# Redesigning a minibinder against phosphopantetheine adenylyltransferase

The binder covered an exposed β-strand, the loop leading into it and a neighbouring helix on phosphopantetheine adenylyltransferase from Bacillota, an enzyme of coenzyme A biosynthesis. The structures and outcomes described here came from computational prediction, and none was measured at the bench.

Target: MKKIAVYNGSFDPVTNGHLDIIERAAKIFDILYVTVAIHPTKVGLFTIEQRKELLKKATAHLKNVIVDSTDELFMDYVKKVNGQVLIRGLRSTTDFDYELQYAQSNQYLNSQIEIMYLMTKPSHSFISSSVVKEIASYHKPLTGLVPECVEDALKKVYQDQ

Starting binder, 63 residues: GLELLERQDYPREEIVVKYLRDGGDTIGVVFDFKRGIIRAFRTDDPDEARAFVDRVLAEIAAQ

The predicted pose of the binder on its target:
């Protein structure tokens, strides 16, 4: 049976923390959708199309990854792509109870879908898009935090500052 | 809130199983510490939660 998983996020931009999750999930499932969630009231650093392009470049080595975007209610999207497993990153088991309550409040946890939490490696547990953007805004190196294509894109954003 | 109904420990395999209650539903949870993976499934049928856990344990054992 083909197993389809969905990993969603803002990916503004994608980081090596996200890629660790993507690469591990891609080894487990037949198809992995990596889907940019569009929030109509939130303005990001990168446009939706820029985020998708960076994701495509960063995941080009993974043949079973499909980069997508959606403004639909997330569970409607999951049904549309025949998703069977929702992927989430988790920093520690002490965060699990909070994450479970959060999933319930957002209707991610139901009798038709499994949630798989992938624990981040300690070296990647503190990498966030917000931290990466802050470091880039000070013109500091991003070595080991983001893919090269993302580092280049961030440098262009902040080159006049 | 979430109530712990049952916990099963598999120390050699580094696995913990939990069954949680949330209202009328049961959540089956498998903590696979060796692989850094937690799998969860919510259902109104406790037998389905057990079937989920059994399937996950079988999948882990086959790897």
């Amino acid at each position: 049976m083909k197993k389809i998983a969905v990993y969603n996020g803002s990916f503004d931009p994608v980081t090596n923390g996200h890629l660790d999750i993507i690469e591990r999930a891609a080894k487990i499932f037949d198809i992995l959708y990596v889907t940019v969630a569009i929030h109509p009231t939130k303005v990001g650093l990168f446009t939706i199309e820029q985020r998708k392009e960076l994701l495509k470049k960063a995941t080009a080595h993974l043949k079973n990854v499909i980069v997508d975007s959606t403004d639909e209610l997330f569970m409607d999207y999951v049904k549309k792509v025949n998703g069977q497993v929702l992927i989430r990153g988790l920093r520690s088991t002490t965060d699990f109870d909070y994450e479970l309550q959060y999933a319930q409040s957002n209707q991610y946890l139901n009798s038709q879908i499994e949630i798989m939490y992938l624990m981040t490696k300690p070296s990647h547990s503190f990498i966030s898009s917000s931290v990466v953007k802050e470091i880039a805004s000070y013109h500091k190196p991003l070595t080991g935090l983001v893919p090269e294509c993302v580092e280049d894109a961030l440098k262009k954003v902040y080159q006049d500052q | 809130g979430l109530e712990l109904l049952e916990r099963q420990d598999y120390p050699r395999e580094e696995i913990v199983v939990k069954y949680l209650r949330d209202g009328g539903d049961t959540i089956g949870v498998v903590f696979d510490f060796k692989r850094g993976i937690i799998r969860a499934f919510r259902t109104d049928d406790p037998d389905e939660a057990r079937a989920f856990v059994d399937r996950v344990l079988a999948e882990i054992a086959a790897q």

Binder residues 36–42 formed a strand that paired with the target's backbone at Ser111, Ile115, Tyr117 and Met119. On one face, binder side chains met the target's Phe96, Leu100 and Tyr117; on the other, its Ile113, Glu114, Met116 and Leu118. Residues numbered 90 or above always belong to the target.

Each variant was made from the running best, initially the starting design, and compared with it.

## I38Q/R39Q

I38Q/R39Q ranked far worse, with no reliable binding mode. In the binder's pairing strand, Ile38 had packed against Phe96 and Tyr117, while Arg39 formed a salt bridge with Glu114. Glutamine offers neither a hydrophobic tip nor a charge, so either loss could have been responsible.

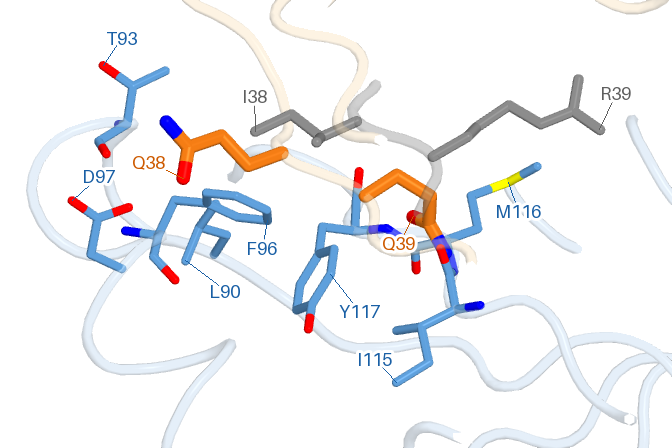
I38Q/R39Q laid onto the earlier pose near Phe96, Met116 and Tyr117, with old side chains gray, new ones orange and target residues blue. Throughout, dashed lines are the polar contacts of just the one model drawn; the discussion ignores those that don't recur across predictions.

## G36I/F41W/R42N

G36I/F41W/R42N was a much poorer predicted binder. Ile36 packed on Met119 and hydrogen-bonded to the target's Arg24, but lost glycine's backbone pairing. Trp41 shifted from Ser111 towards Gln112 and Glu114, and Asn42 lacked arginine's backbone bond to Ser111. The strand had apparently loosened at both ends.

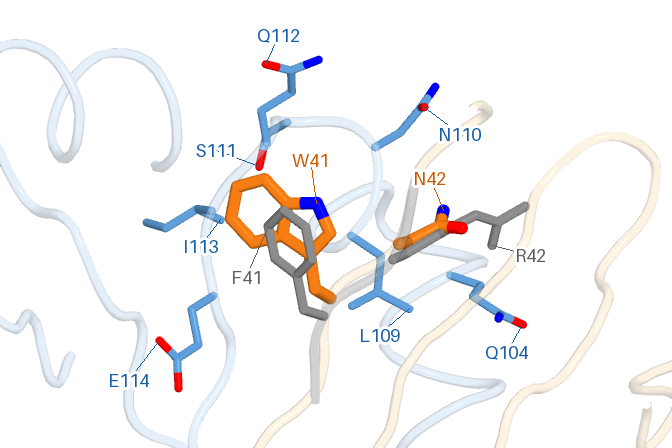
F41W and R42N beside target Leu109, Ser111 and Ile113.

## R42N/F52K

R42N/F52K ranked about level with the running best and was not kept. Asn42 lost arginine's contact with Gln104 but this time held the Ser111 backbone bond. In the binder's helix, Lys52 traded phenylalanine's packing on Glu114 for a hydrogen bond to the Ser111 backbone. Neither original side chain seemed indispensable.

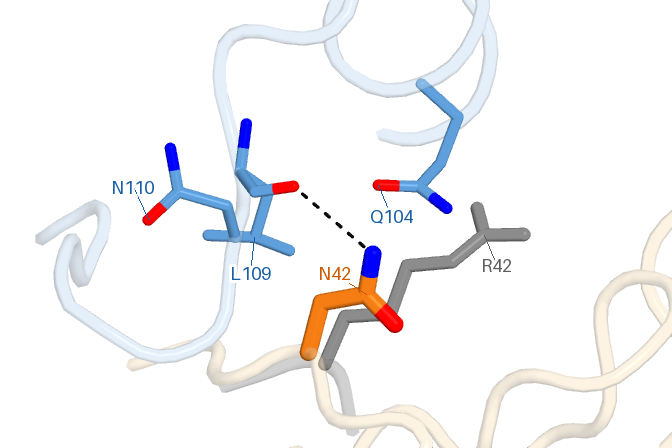
R42N near target Gln104, Leu109 and Asn110.

## G36I/F41N

G36I/F41N was far inferior by the score, and its placement was uncertain. Gly36 had paired with Met119, and Phe41 had covered Ser111 and Ile113. A branched side chain may have crowded the first site, or a small polar one left the second uncovered.

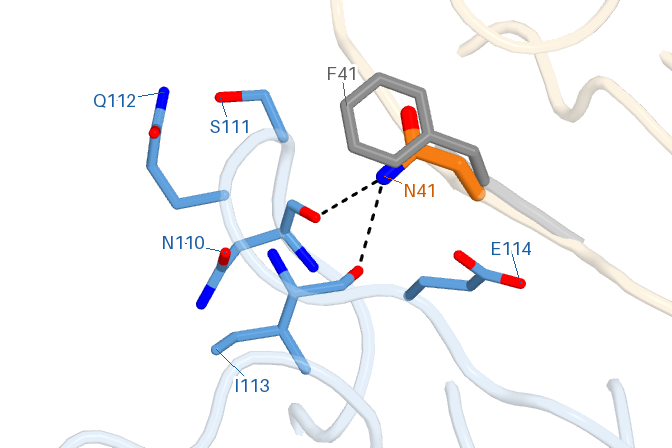
F41N beside target Ser111, Gln112 and Ile113.

## D9E/V29I/A40F

D9E/V29I/A40F ranked better and became the running best. Ala40 had contributed only backbone pairing with Ile115; Phe40 kept that and reached Phe96, Leu100, Leu109, Ile115 and Tyr117. On the adjacent binder strand, Ile29 added Leu100 to valine's Phe96 contact, while position 9 stayed off the interface. Fuller coverage of this hydrophobic patch probably explained the gain.

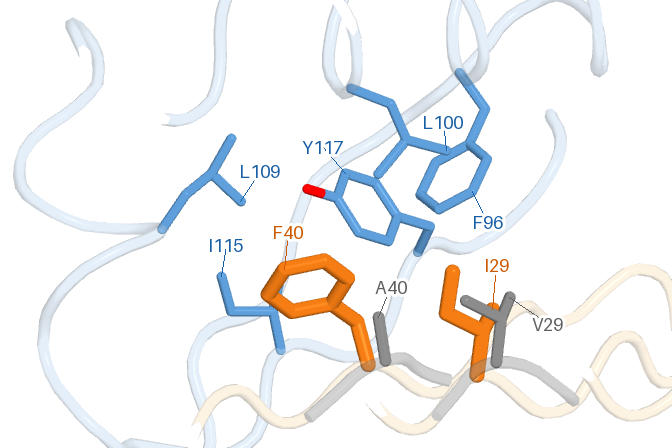
A40F and V29I against target Phe96, Leu100 and Tyr117.

## R35H/R50K

R35H/R50K was expected to hurt binding severely. Binder loop residue 35 only grazed the target's Arg24 before and after, and helix residue 50 had no stable contact either way. Elsewhere, the binder's Asp22 stopped packing on Gln104 and Arg42 lost a hydrogen bond to Asn110, but these small shifts hardly explained the drop.

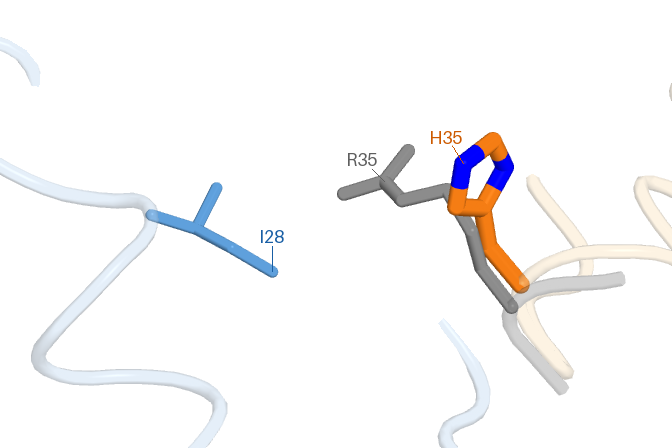
R35H near target Ile28.

## F31Q/F33K/F40V

F31Q/F33K/F40V was superior by the score and was carried forward. Gln31 gave up Phe96, Lys33 lost a marginal loop contact with Thr93, and Val40 retained only Phe96, Tyr117 and the backbone pairing. However, Arg39 regained packing on Glu114, and Arg42 on Leu109. Valine suits β-strands and may have let this one settle, though the contacts did not clearly account for the improvement.

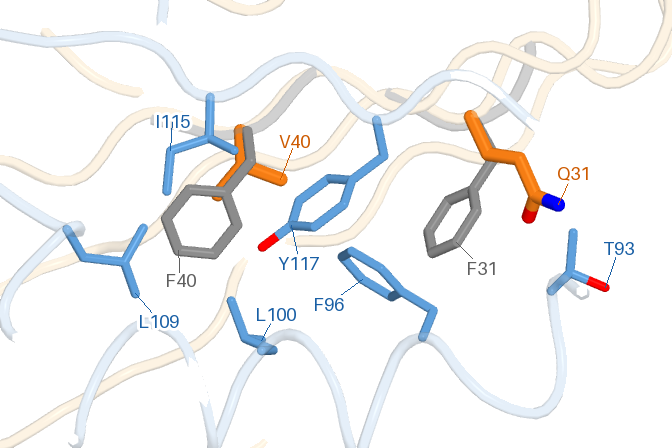
F40V and F31Q near target Thr93, Phe96 and Tyr117.

## D22L/R39E/V40A

D22L/R39E/V40A ranked far worse, and the binder moved to another site. Leu22 lay on Gly144 and Leu145, Ala40 on Val131, and Glu39 near the like-charged Glu134. The original site probably became unattractive because Glu39 would have repelled Glu114, leucine could not supply aspartate's hydrogen bond to Gln104, and alanine offered less packing.

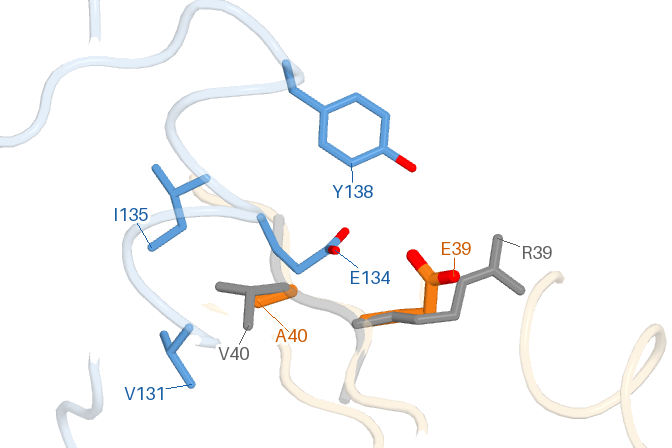
V40A and R39E near target Val131 and Glu134, with the old binder laid onto the new pose.

## L2V/I37V/F41W

L2V/I37V/F41W was a poorer predicted binder. Near the binder's N-terminus, Val2 no longer reached Leu100, and the Asp22 bond to Gln104 also disappeared. Trp41 again exchanged Ser111 for Glu114. Val37 preserved isoleucine's contacts with Met116 and Leu118, making it the least likely cause.

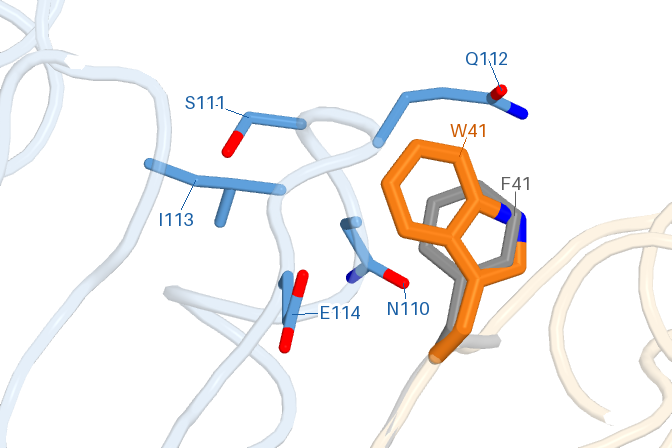
F41W beside target Ser111, Ile113 and Glu114.

## I27L/I29V

I27L/I29V left the ranking essentially unchanged, so the running best stood. Binder residue 27 brushed Leu100 instead of Leu109, and Val29 still packed on Phe96. This strand seemed tolerant of conservative hydrophobic replacements.

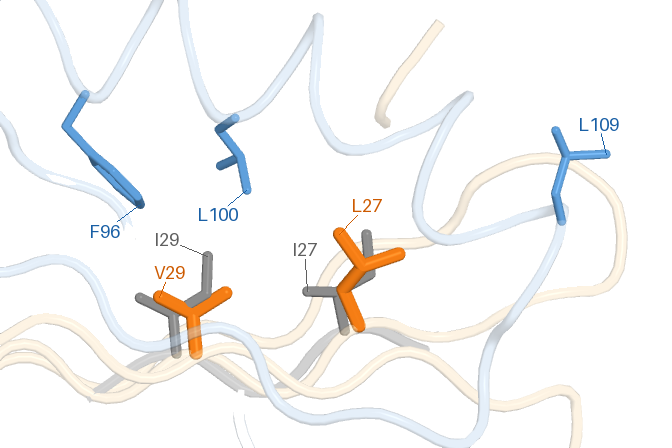
I27L and I29V near target Phe96, Leu100 and Leu109.

## I37M/R39K/F41V

I37M/R39K/F41V was far inferior by the score and yielded no dependable pose. All three replacements altered one face of the pairing strand, which had covered the target from Ser111 to Leu118. Lysine retained the charge facing Glu114, but that was evidently not enough with a flexible methionine and a smaller valine on either side.

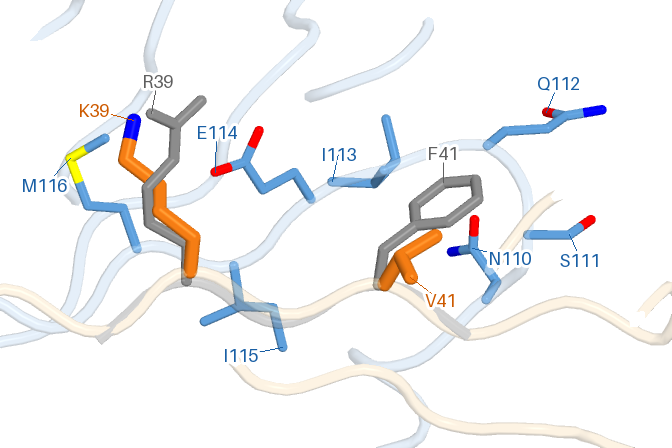
R39K and F41V laid onto the earlier pose near target Ile113, Glu114 and Met116.

## I27Q/I38L/V40I

I27Q/I38L/V40I ranked much worse, although the backbone pairing at both 38 and 40 survived. Leu38 and Ile40 each left Phe96 for Leu100, as did the binder's Ile29, with Gln31 now meeting Phe96. Gln27 hydrogen-bonded to Gln104 while Asp22 let go of it. The fit around Phe96 appeared to depend on shape as well as hydrophobicity.

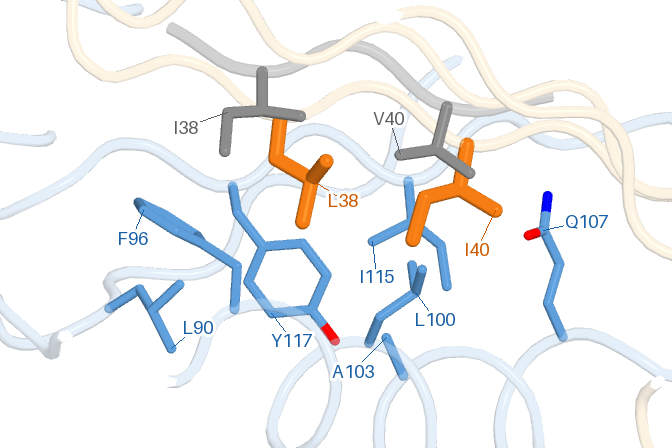
I38L and V40I near target Phe96, Leu100 and Tyr117.

## L20V/F52V

L20V/F52V was expected to hurt binding. Val20 lost leucine's glancing contact with Leu100, and Val52 lost phenylalanine's packing on Glu114. Unlike the earlier Lys52, valine made no substitute contact; both smaller residues may also have loosened the binder's own packing.

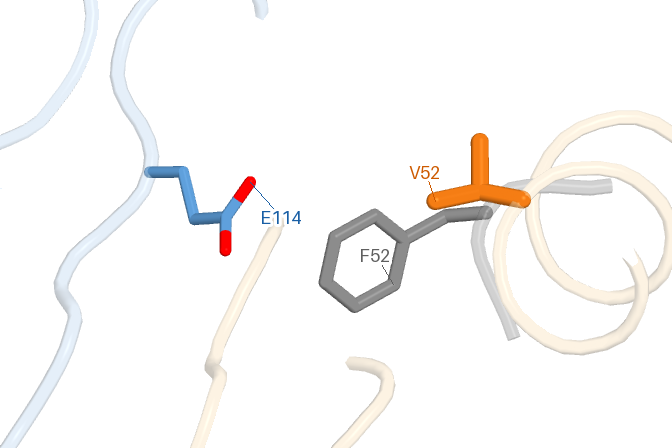
F52V near target Glu114.

## I29S/I37V/I38P

I29S/I37V/I38P was a far poorer predicted binder, with no trustworthy placement. Proline lacks the amide hydrogen used in strand pairing and probably disrupted the backbone bonding from position 38 to Tyr117. Serine also removed a hydrophobic partner of Phe96, whereas Val37 had previously kept its contacts.

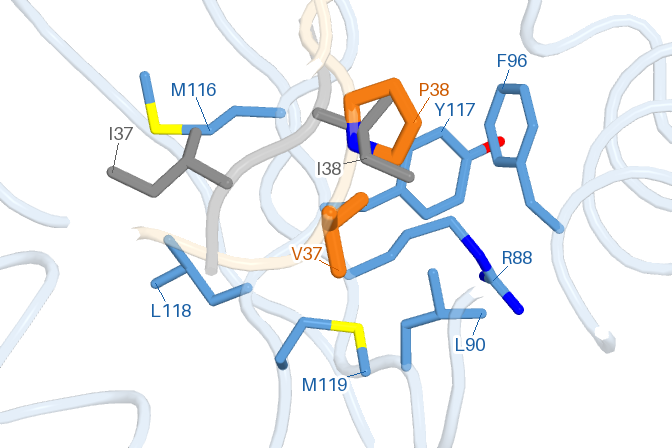
I37V and I38P laid onto the earlier pose near target Phe96, Met116 and Tyr117.

## V40I/F41N/R42L

V40I/F41N/R42L ranked far worse. Ile40 held Phe96 and Tyr117 and added packing on Ile115, but Asn41 merely brushed Ile113. Leu42 made only glancing contacts and lost the Ser111 backbone bond, suggesting that this end of the strand had lifted off the target's loop.

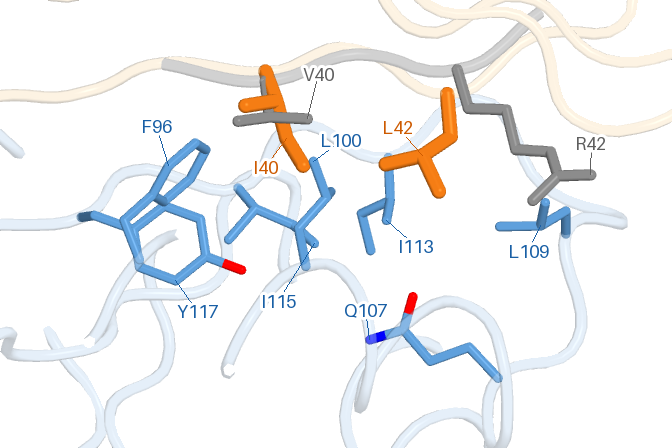
V40I and R42L near target Phe96, Leu109 and Ile115.

## V40L/F41Y/R42I

V40L/F41Y/R42I was inferior by the score. Leu40 reproduced valine's contacts, but Tyr41 shifted from Ser111 to Glu114 as tryptophan had. Ile42 lost both Leu109 and the Ser111 bond, only skimming Ala103 and Gln104. Again the weakness seemed to lie at the strand's end.

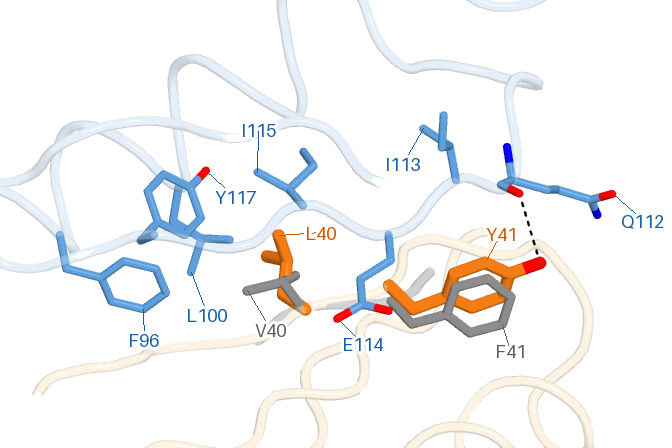
V40L and F41Y near target Phe96, Ile113 and Glu114.

## Q31F/I37V

Q31F/I37V was a better predicted binder and took over as the running best. Gln31 had scarcely reached Thr93, whereas the restored phenylalanine packed on Phe96. Val37 kept Met116 and Leu118. The aromatic contact was the likelier source of the gain, although the replacements were not tested separately.

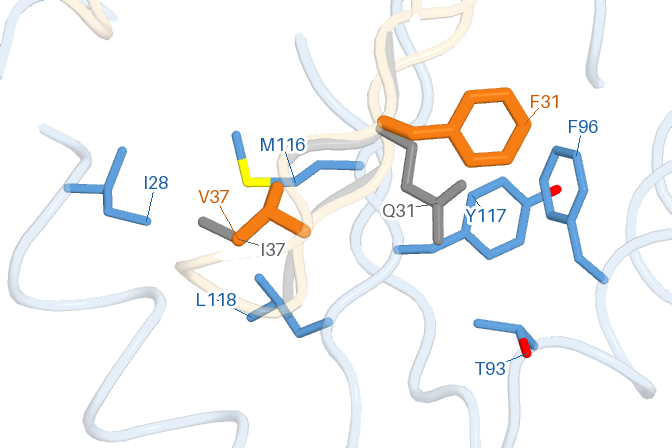
Q31F and I37V near target Phe96, Met116 and Leu118.

## E14N/G36M/V40L

E14N/G36M/V40L ranked worse. Binder position 14 stayed clear of the target, and Met36 kept the Met119 pairing while adding packing there and a bond to the target's Arg24. Leu40, however, left Phe96 and Tyr117 for Leu109 and Ile115, and Arg42 exchanged its Ser111 backbone bond for one to Leu109. Those losses apparently outweighed the additions.

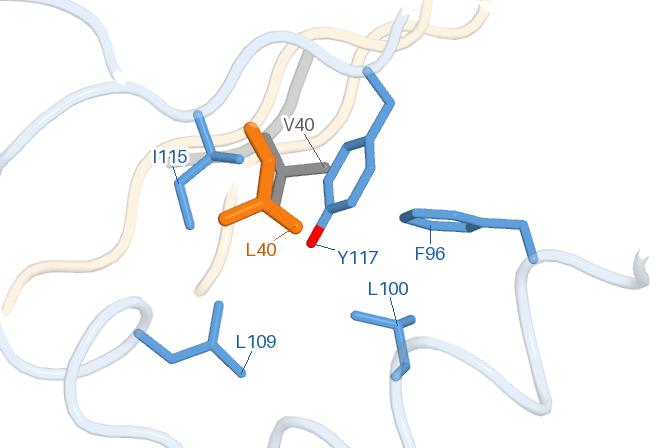
V40L among target Phe96, Leu109, Ile115 and Tyr117.

## The best design and what the target wants

The Q31F/I37V variant was best overall. It ranked far better than the start, had a confidently predicted interface, and carried a net D9E/V29I/F33K/I37V/A40V.

Final binder: GLELLERQEYPREEIVVKYLRDGGDTIGIVFDKKRGVIRVFRTDDPDEARAFVDRVLAEIAAQ

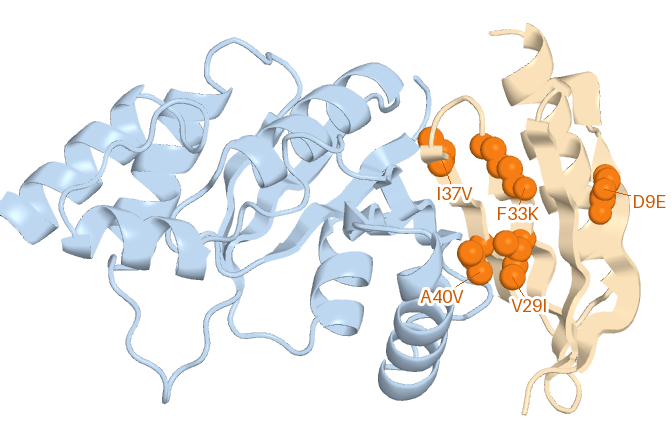
The whole final complex, with the target pale blue, the binder pale orange and side chains that differ from the start as orange spheres.

The predictions favored a binder strand paired along its full length, from Gly36 on the target's Met119 to residue 42 on Ser111. On one face, they favored Ile38 and a compact Val40 against Phe96 and Tyr117, supported by Phe31 and isoleucine or valine at 29. On the other, they favored valine or isoleucine at 37 over Met116 and Leu118, Arg39 opposite Glu114, and Phe41 over Ser111 and Ile113. Leu2 on Leu100 and Asp22 on Gln104 completed the edge.

Because replacements always came in groups, individual assignments remained inferences. Still, every variant that replaced Gly36, Ile38, Arg39 or Phe41 ranked worse, as did those with leucine or isoleucine at 40 or 42. The predictions argued most clearly against breaking the backbone pairing, placing an acid opposite Glu114, or displacing the hydrophobic cluster from Phe96.